Student: How can a nanobody grip a site that mixes greasy side chains, polar backbone and positive charges? That is the problem on this Vibrio deoxyribodipyrimidine photo-lyase.

The target sequence is: MKLVWLRRDLRAVDNAALNEALISGEPVCALFVATPQQWQQHDLAPIQADLIYRRLFALQEELSALNVPLLYREVATFADSVDAVQQVAVASGAKQVLANRDYELNEQKRDALAAERLQQHGIDWHSFDDKCVMAPGSV

The starting nanobody is: QVQLQESGGGLVQPGGSLRLSCAASGFTIRNTIMRWYRQAPGEEREFVAFIYNEGDFINYADSVKGRFTISRDNGKNTLYLQMNSLKPEDTAVYFCVAEIFLYSESWGQGTQVTVSS

This is the structural model for those sequences.
């Protein structure tokens, strides 16, 4: 089984990590980890948080059409997300975790920690460039 | 109110078979991730199997693959675990678990399976 960890890439279309996970025909689950306390600390307006959850409900339907269940976890802080991903991956019998790269420094440190923790459980970490692919001939 | 009730546990000899059932109420299992976990005395809970949709996606722990079969009957809103070729190391309390989107995981009370000669 493959686990796709969704962060900012809350979409079922043009998602590099999701597309890669689906190639093999193995079971694929997606995971989103919410950090509501950290959102509040960064002055995320309540309407912006509500938009995230509305996006998650729509995404669940989109992923269900692909036979990909959307898993949800809440943790207190950004750093706790690594523990949640590891726990879900182990509890679901995942052999691989796939994610689209984040390029911010703190997110890169988080992802490096996740890769290390998953490797300790025999779970491979794979990351992808989530590129905006322009249609051929568009300019 | 979400409720899960396991049944079908018991004492069985090595090499024997049992079928566990989990009756669900308060939600439909059809579009829900359903799982079996087990916990042996003094051990942490261990993943056993999961099922999503009409069986298009099923996963097993390596320790039970080929011996256990997860299934469901949407008409009875019931999850099953067929356990064949049972071994002493399969002795545990078996839990039915539902992961309903945006809710906490819902756990049953568990059913004891004992494999002893």
């Amino acid at each position: 089984m493959k686990l796709v960890w969704l962060r900012r890439d809350l979409r079922a279309v043009d998602n590099a990590a999701l597309n890669e996970a689906l190639i093999s025909g193995e079971p694929v689950c997606a995971l989103f980890v919410a950090t509501p306390q950290q959102w509040q600390q960064h002055d995320l307006a309540p309407i912006q948080a509500d938009l995230i959850y509305r996006r998650l409900f729509a995404l669940q339907e989109e992923l269900s059409a692909l036979n990909v269940p959307l898993l949800y976890r809440e943790v207190a802080t950004f750093a706790d997300s690594v523990d949640a991903v590891q726990q879900v991956a182990v509890a679901s019998g995942a052999k691989q975790v796939l994610a689209n790269r984040d390029y911010e420094l703190n997110e890169q440190k988080r992802d490096a920690l996740a890769a290390e923790r998953l490797q300790q459980h025999g779970i491979d970490w794979h990351s992808f460039d989530d590129k905006c692919v322009m249609a051929p001939g568009s300019v | 109110q979400v409720q899960l009730q396991e049944s079908g546990g018991g004492l069985v000899q090595p090499g024997g078979s049992l079928r566990l059932s989990c009756a669900a109420s308060g939600f439909t299992i059809r579009n829900t991730i359903m799982r079996w976990y087990r916990q042996a005395p003094g051990e942490e809970r261990e993943f056993v199997a999961f099922i999503y949709n009409e069986g298009d996606f099923i996963n097993y722990a390596d320790s039970v693959k080929g011996r256990f079969t997860i299934s469901r009957d949407n008409g009875k809103n019931t999850l099953y675990l067929q356990m064949n070729s049972l071994k002493p190391e399969d002795t545990a309390v078996y839990f039915c678990v539902a992961e309903i989107f945006l809710y906490s995981e819902s756990w049953g009370q568990g059913t004891q399976v004992t494999v002893s000669s």

Tutor: Every structure and binding effect here is computed, with no binder made or tested. Numbering is sequential along each chain, without an antibody scheme, and mutations always belong to the binder.

Student: What do I58V and E99R do? Ile58 in CDR2 grazes target Pro27, while Glu99 in CDR3 lies against target Leu71 and salt-bridges target Arg73.

Tutor: Predicted binding is much weaker, with no reliable pose. Arg99 would face another positive charge, a likely cause. The starting design stays.

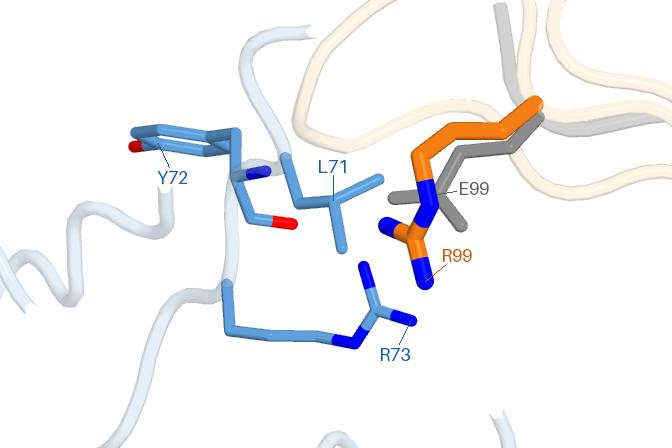
E99R overlaid on the earlier pose near target Leu71 and Arg73, with the old side chain gray, the new orange and the target blue. These views use one predicted model apiece and draw its polar contacts as dashes; the discussion ignores those that don't recur across predictions.

Student: And F57Y with L102F? Binder Phe57 in CDR2 touches target Pro27 and Asn67; Leu102 in CDR3 touches the target's Phe57 and Tyr72.

Tutor: The pair is predicted to diminish binding and is dropped. Both side chains grow, but without a dependable pose, crowding is only a guess.

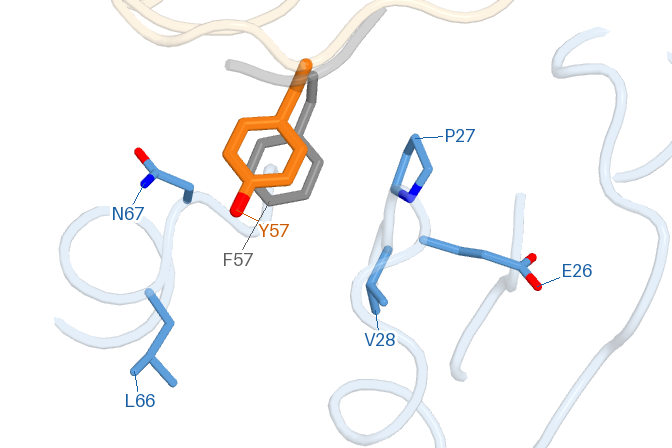
F57Y overlaid on the earlier pose near target Pro27 and Asn67.

Student: What about F57N, at that same spot, with S104G, where CDR3 makes no lasting contact?

Tutor: This variant is predicted to bind much more tightly and becomes the best design so far. Asn57 still touches target Pro27 and adds hydrogen bonds to the backbone of target Val28 and Asn67, although binder Arg35 loses its bond to target Ser92. An amide plausibly satisfies backbone groups that a phenyl ring cannot, but Gly104 may also contribute.

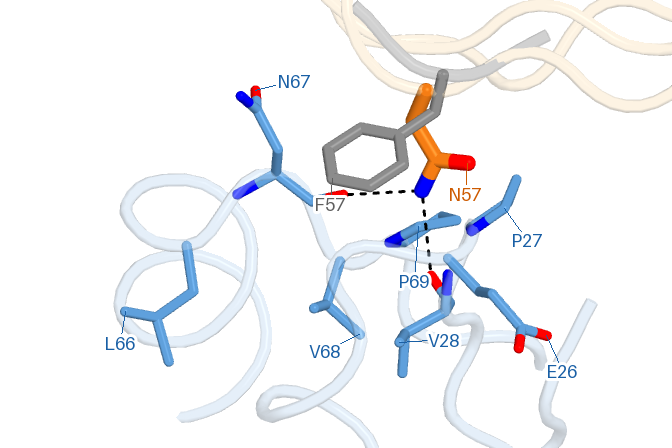
F57N beside target Pro27, Val28 and Asn67.

Student: Next come N53G and E99D. Asn53 in CDR2 hydrogen-bonds to target Asn67 and the backbone of target Ser64; Glu99 pairs with target Arg73.

Tutor: The predicted effect is positive, and both mutations are carried forward. Gly53 gives up those bonds, while Asp99 keeps the salt bridge and the contact with target Leu71. Binder Arg35 regains its bond, and binder Phe101 gains contact with target Tyr72. Smaller residues may let the loops settle closer.

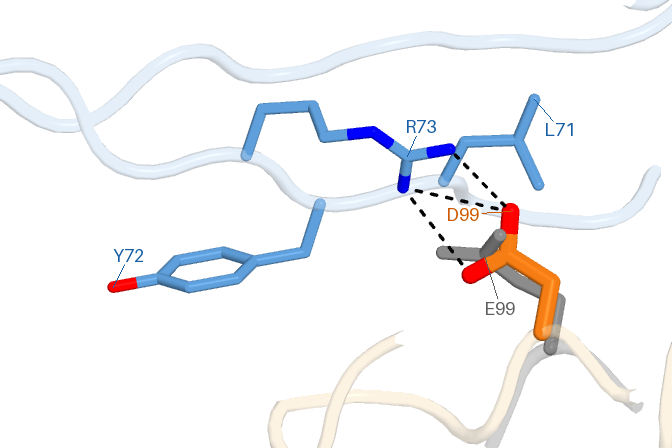
E99D beside target Leu71 and Arg73.

Student: How do Y52N and N59Y fare? In CDR2, Tyr52 covers target Asn67, Val68 and Pro69. Asn59 touches target Met1 and Pro27 and bonds to the backbone of target Ser92 and Gly93.

Tutor: They are predicted to diminish binding sharply and are discarded. No clear pose emerges; losing both a broad ring and a backbone-binding amide could explain that.

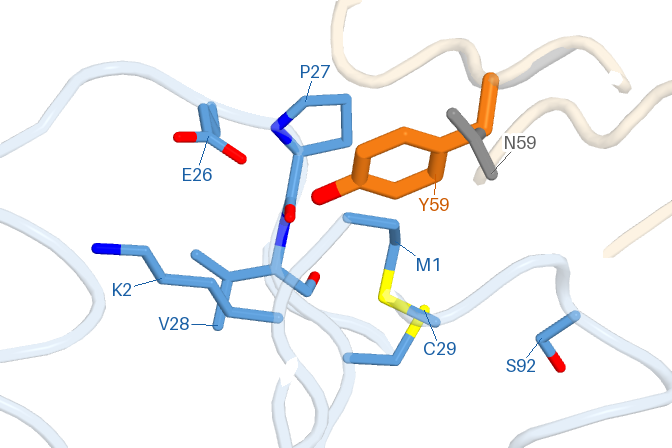
N59Y overlaid on the earlier pose near target Met1, Pro27 and Ser92.

Student: Suppose Y52I replaces that ring, alongside I33L, where Ile33 in CDR1 rests on target Pro69 and Leu71?

Tutor: Predicted binding is far weaker, with no trustworthy pose, so neither is kept. Isoleucine probably cannot cover what the flat ring covers, though this round cannot separate the mutations.

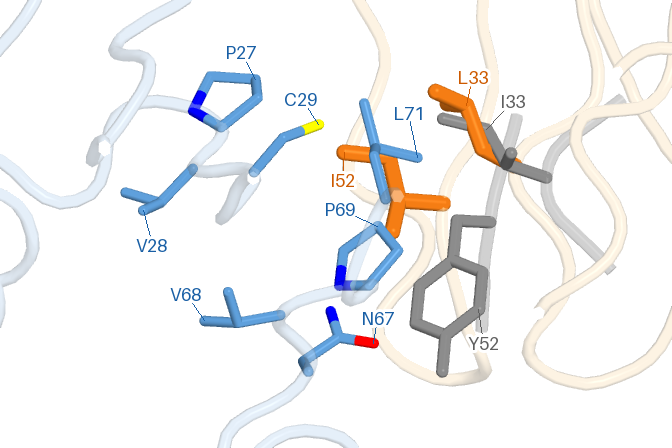
Y52I and I33L near target Asn67, Pro69 and Leu71.

Student: What of F101E and L102F in CDR3? Phe101 nestles among target Leu56, Phe57, Gln60, Leu70 and Tyr72; Leu102 meets target Tyr53, Phe57 and Tyr72.

Tutor: The predicted effect is strongly negative, and both are dropped. Glu101 contacts only target Gln60, forming a hydrogen bond, while Phe102 trades target Tyr53 for Leu56. A carboxylate likely suits this greasy patch poorly.

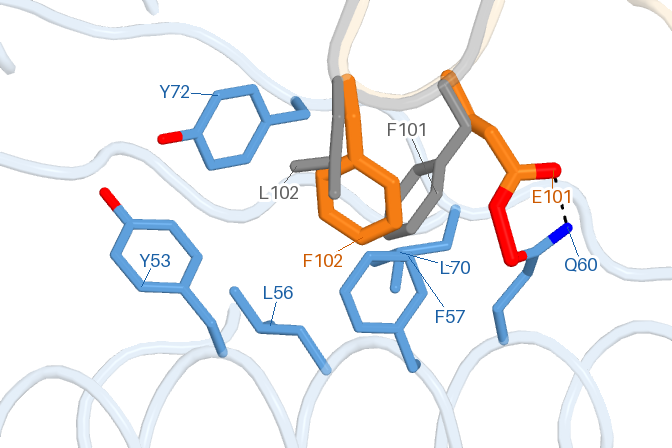
F101E and L102F near target Leu56, Phe57, Gln60 and Tyr72.

Student: And Y52L with G53N? Tyr52 lies across the target's Asn67 to Pro69, and Gly53 only brushes that asparagine.

Tutor: This variant is predicted to bind much more weakly and is set aside. Its pose is uncertain. Earlier designs adopt a pose with Asn53, so the missing ring is the likelier cause.

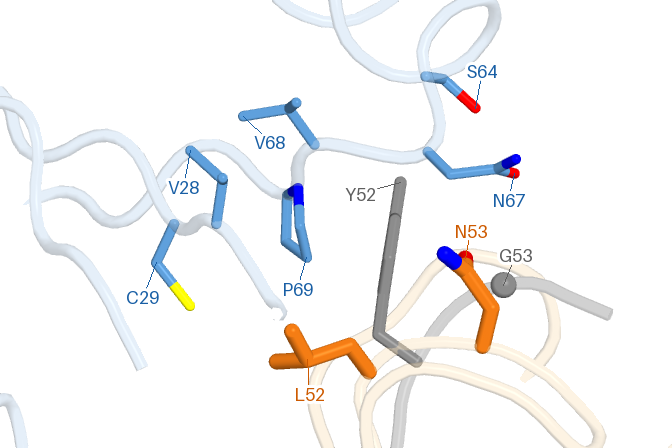
Y52L and G53N near target Ser64, Asn67 and Pro69.

Student: What happens with D99R and F101L, changing the partner of target Arg73 and the ring in the greasy patch?

Tutor: Predicted binding is far weaker, without a credible pose, and neither stays. Arg99 again presumably repels target Arg73, while leucine may underfill the patch.

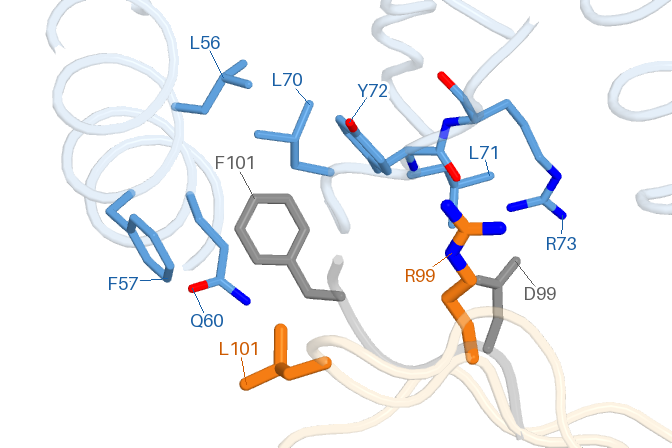
F101L and D99R overlaid on the earlier pose near target Phe57, Leu70 and Arg73.

Student: How about F50L and Y52L? Phe50 in CDR2 sits against target Met1, Cys29 and Ser92, with Tyr52 over target Pro69.

Tutor: They are predicted to diminish binding greatly and are rejected. No pose is convincing, which suggests that greasiness cannot replace aromatic shape here. Since Y52L also appears in another much weaker variant, F50L's share is unclear.

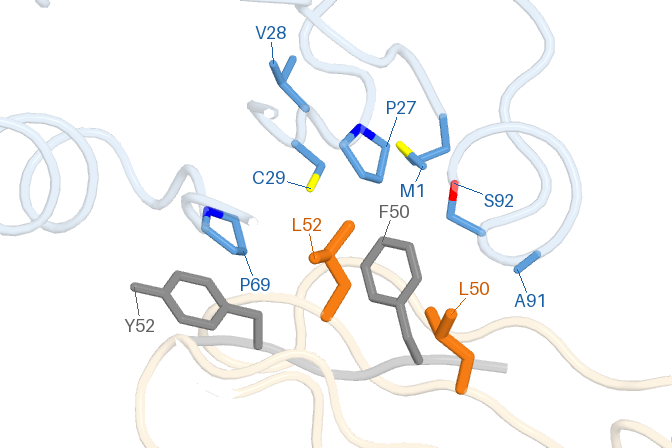
Y52L and F50L near target Met1, Cys29 and Pro69.

Student: Then N31G and E54K? Asn31 in CDR1 has no stable contact, and Glu54 in CDR2 skims target Asn67.

Tutor: Predicted binding is essentially unchanged, so the best design so far stands. Gly31 stays clear and Lys54 still only skims the target. Charge probably matters little without a close charged partner.

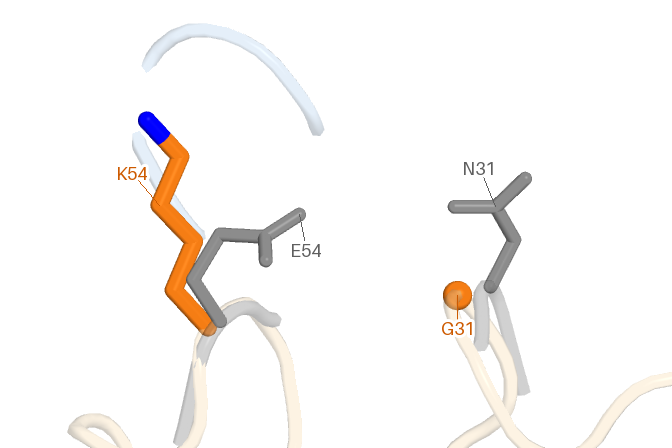
E54K and N31G, with no target residue close enough to draw.

Student: What do D56F and N57Q do in CDR2? Asp56 hydrogen-bonds to target Asn67, and Asn57 binds the backbone there and at target Val28.

Tutor: Predicted binding is weaker, and both are dropped. Gln57 preserves the backbone bonds, but Phe56 merely leans on target Asn67, and binder Asn59 loses touch with target Pro27. The lost hydrogen bond or the extra bulk may be responsible.

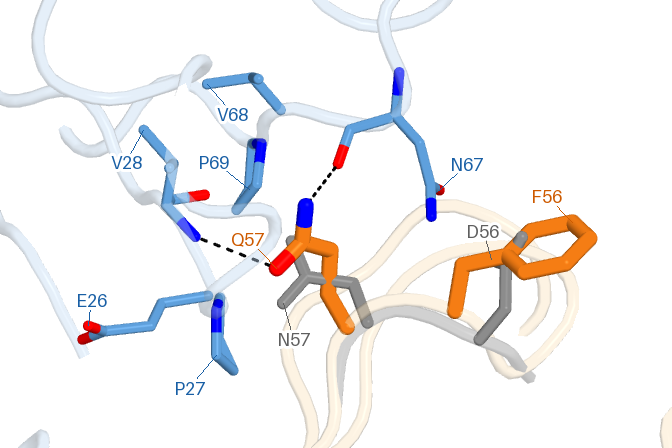
N57Q and D56F near target Pro27, Val28 and Asn67.

Student: And N59T with F101Y? Asn59 holds the backbone of target Ser92 and Gly93, while Phe101 fills the greasy patch.

Tutor: The predicted effect is heavily negative, so neither is retained. Thr59 loses both backbone bonds, perhaps lacking the reach. Tyr101 bonds to the backbone of target Leu56 but loses contact with target Phe57. Binder Tyr37 also loses its bond to target Ala91, and binder Tyr52 leaves target Val68, suggesting a wider shift.

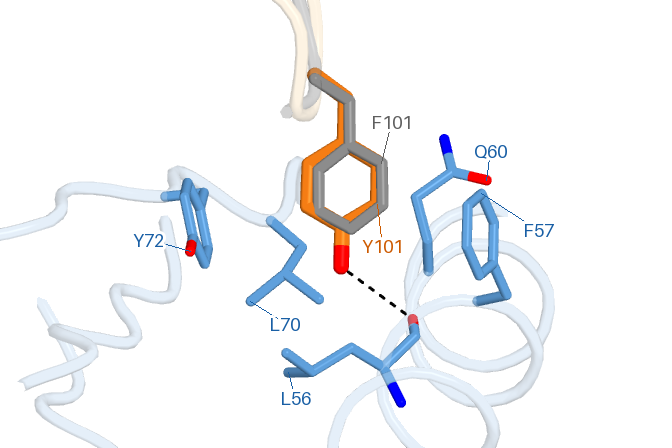
F101Y among target Leu56, Phe57, Gln60 and Tyr72.

Student: What about F50I and G53K? Phe50 covers target Met1, Cys29 and Ser92, and Gly53 hardly reaches target Asn67.

Tutor: This pair is predicted to bind far more weakly and is discarded. No firm pose appears. Branched isoleucine may fit the ring's space badly, or lysine may disturb the loop.

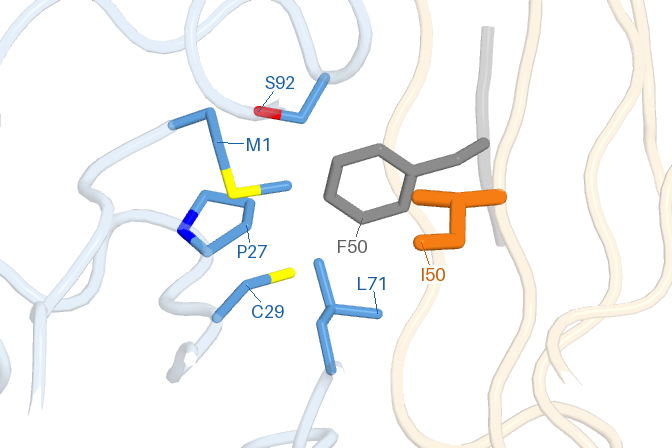
F50I near target Met1, Cys29 and Ser92.

Student: How do G53D and I58L fare, given that these positions only graze target Asn67 and Pro27, respectively?

Tutor: They are predicted to diminish binding and are left behind. Their own contacts stay marginal and do not explain it. Further away, binder Arg35 and Tyr37 release target Ser92 and Ala91, so the nanobody may sit differently.

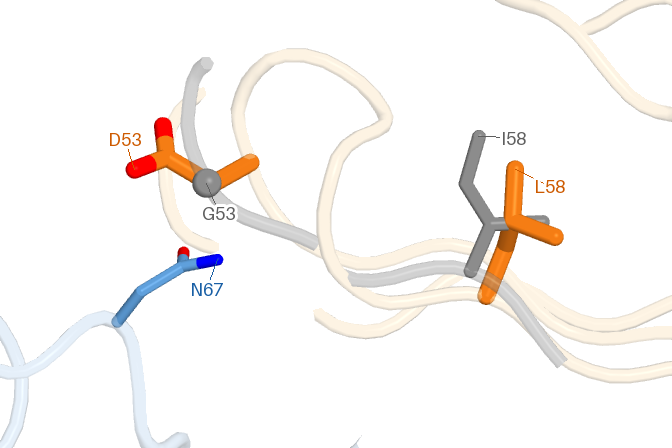
I58L and G53D with target Asn67.

Student: And I29F with I33L in CDR1? Ile29 makes no persistent contact, while Ile33 touches target Pro69 and Leu71.

Tutor: Predicted binding is stronger, making this the best design so far. The contacts offer no explanation: Phe29 stays off the target, Leu33 keeps the same partners, and binder Tyr37 loses its bond to target Ala91. CDR1 may be better shaped. Leucine's acceptance here points toward Y52I as the trouble in their earlier pairing.

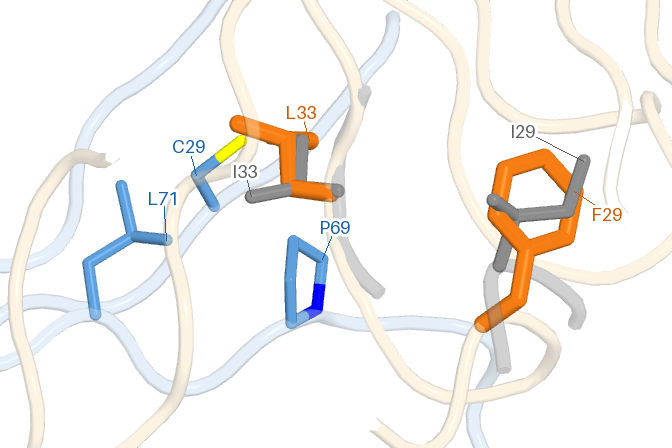
I33L and I29F near target Cys29, Pro69 and Leu71.

Student: What of D56P and E105K? Asp56 bonds to target Asn67, and Glu105 in CDR3 forms another salt bridge with target Arg73.

Tutor: The predicted effect is negative, and neither is kept. Pro56 loses the hydrogen bond, and Lys105 puts positive charge against the arginine. Binder Asp99 also leaves target Leu71. These losses probably outweigh a new bond from binder Arg35 to the backbone of target Ala91.

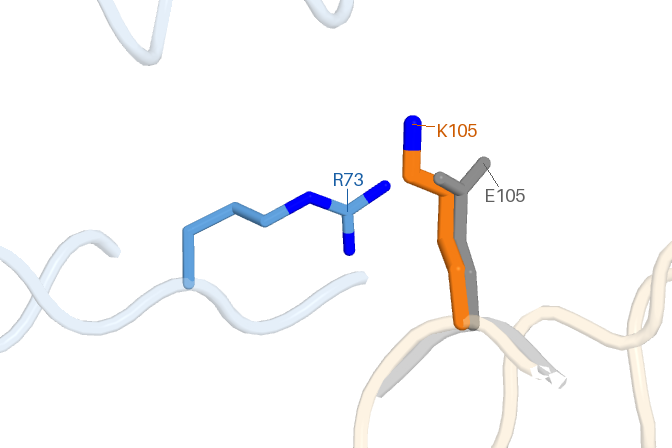
E105K beside target Arg73.

Student: And D99F with F101W? Asp99 pairs with target Arg73; Phe101 contacts target Leu56, Phe57, Gln60 and Leu70.

Tutor: Predicted binding is much weaker, so both are dropped. Trp101 keeps those partners, while Phe99 touches target Leu71 and Tyr72 but forfeits the salt bridge, the likeliest cost. Binder Tyr37 regains its bond as binder Arg35 loses its bond to target Ser92.

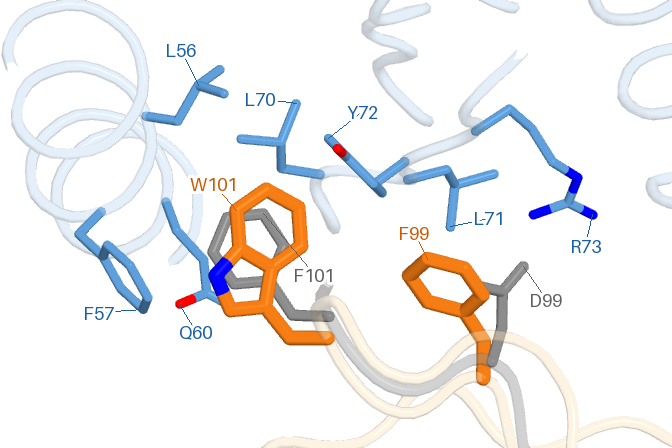
F101W and D99F near target Phe57, Leu70, Leu71 and Arg73.

Student: Which design is best overall?

Tutor: The one carrying I29F, I33L, N53G, F57N, E99D and S104G. It is predicted to bind much more tightly than the start, with a confidently modelled interface.

Its sequence is: QVQLQESGGGLVQPGGSLRLSCAASGFTFRNTLMRWYRQAPGEEREFVAFIYGEGDNINYADSVKGRFTISRDNGKNTLYLQMNSLKPEDTAVYFCVADIFLYGESWGQGTQVTVSS

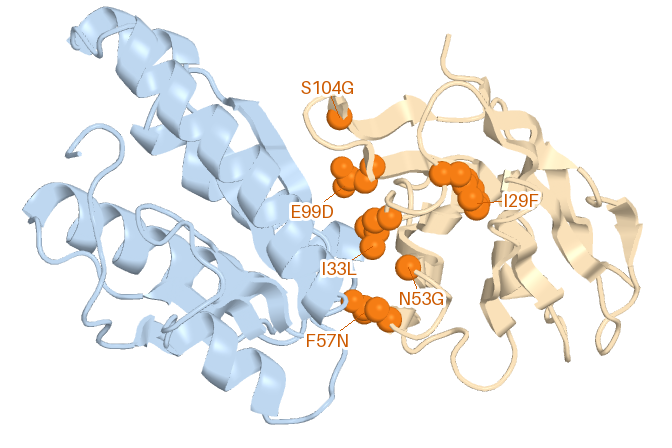
The final complex, with the target pale blue, the binder pale orange and the mutated side chains as orange spheres.

Student: So what does this target want from a binder?

Tutor: Mutations come in pairs, so individual roles are inferred. The predictions favor aromatic rings at binder positions 50 and 52, over target Cys29 and Pro69, and Phe101 with Leu102 on the greasy patch around target Phe57. They favor Asn57 and Asn59 for bonding to target backbone, Asp56 for target Asn67, and acids at 99 and 105 for target Arg73, with glycine at 53 and leucine at 33. Around these, the binder's framework Tyr37 and Phe47 rest on target Ala91, and its Asp62 pairs with target Lys95, though none of those three is varied. The changes to avoid are trading the rings for aliphatic or polar side chains, giving up the backbone hydrogen bonds, and adding positive charge beside target Arg73.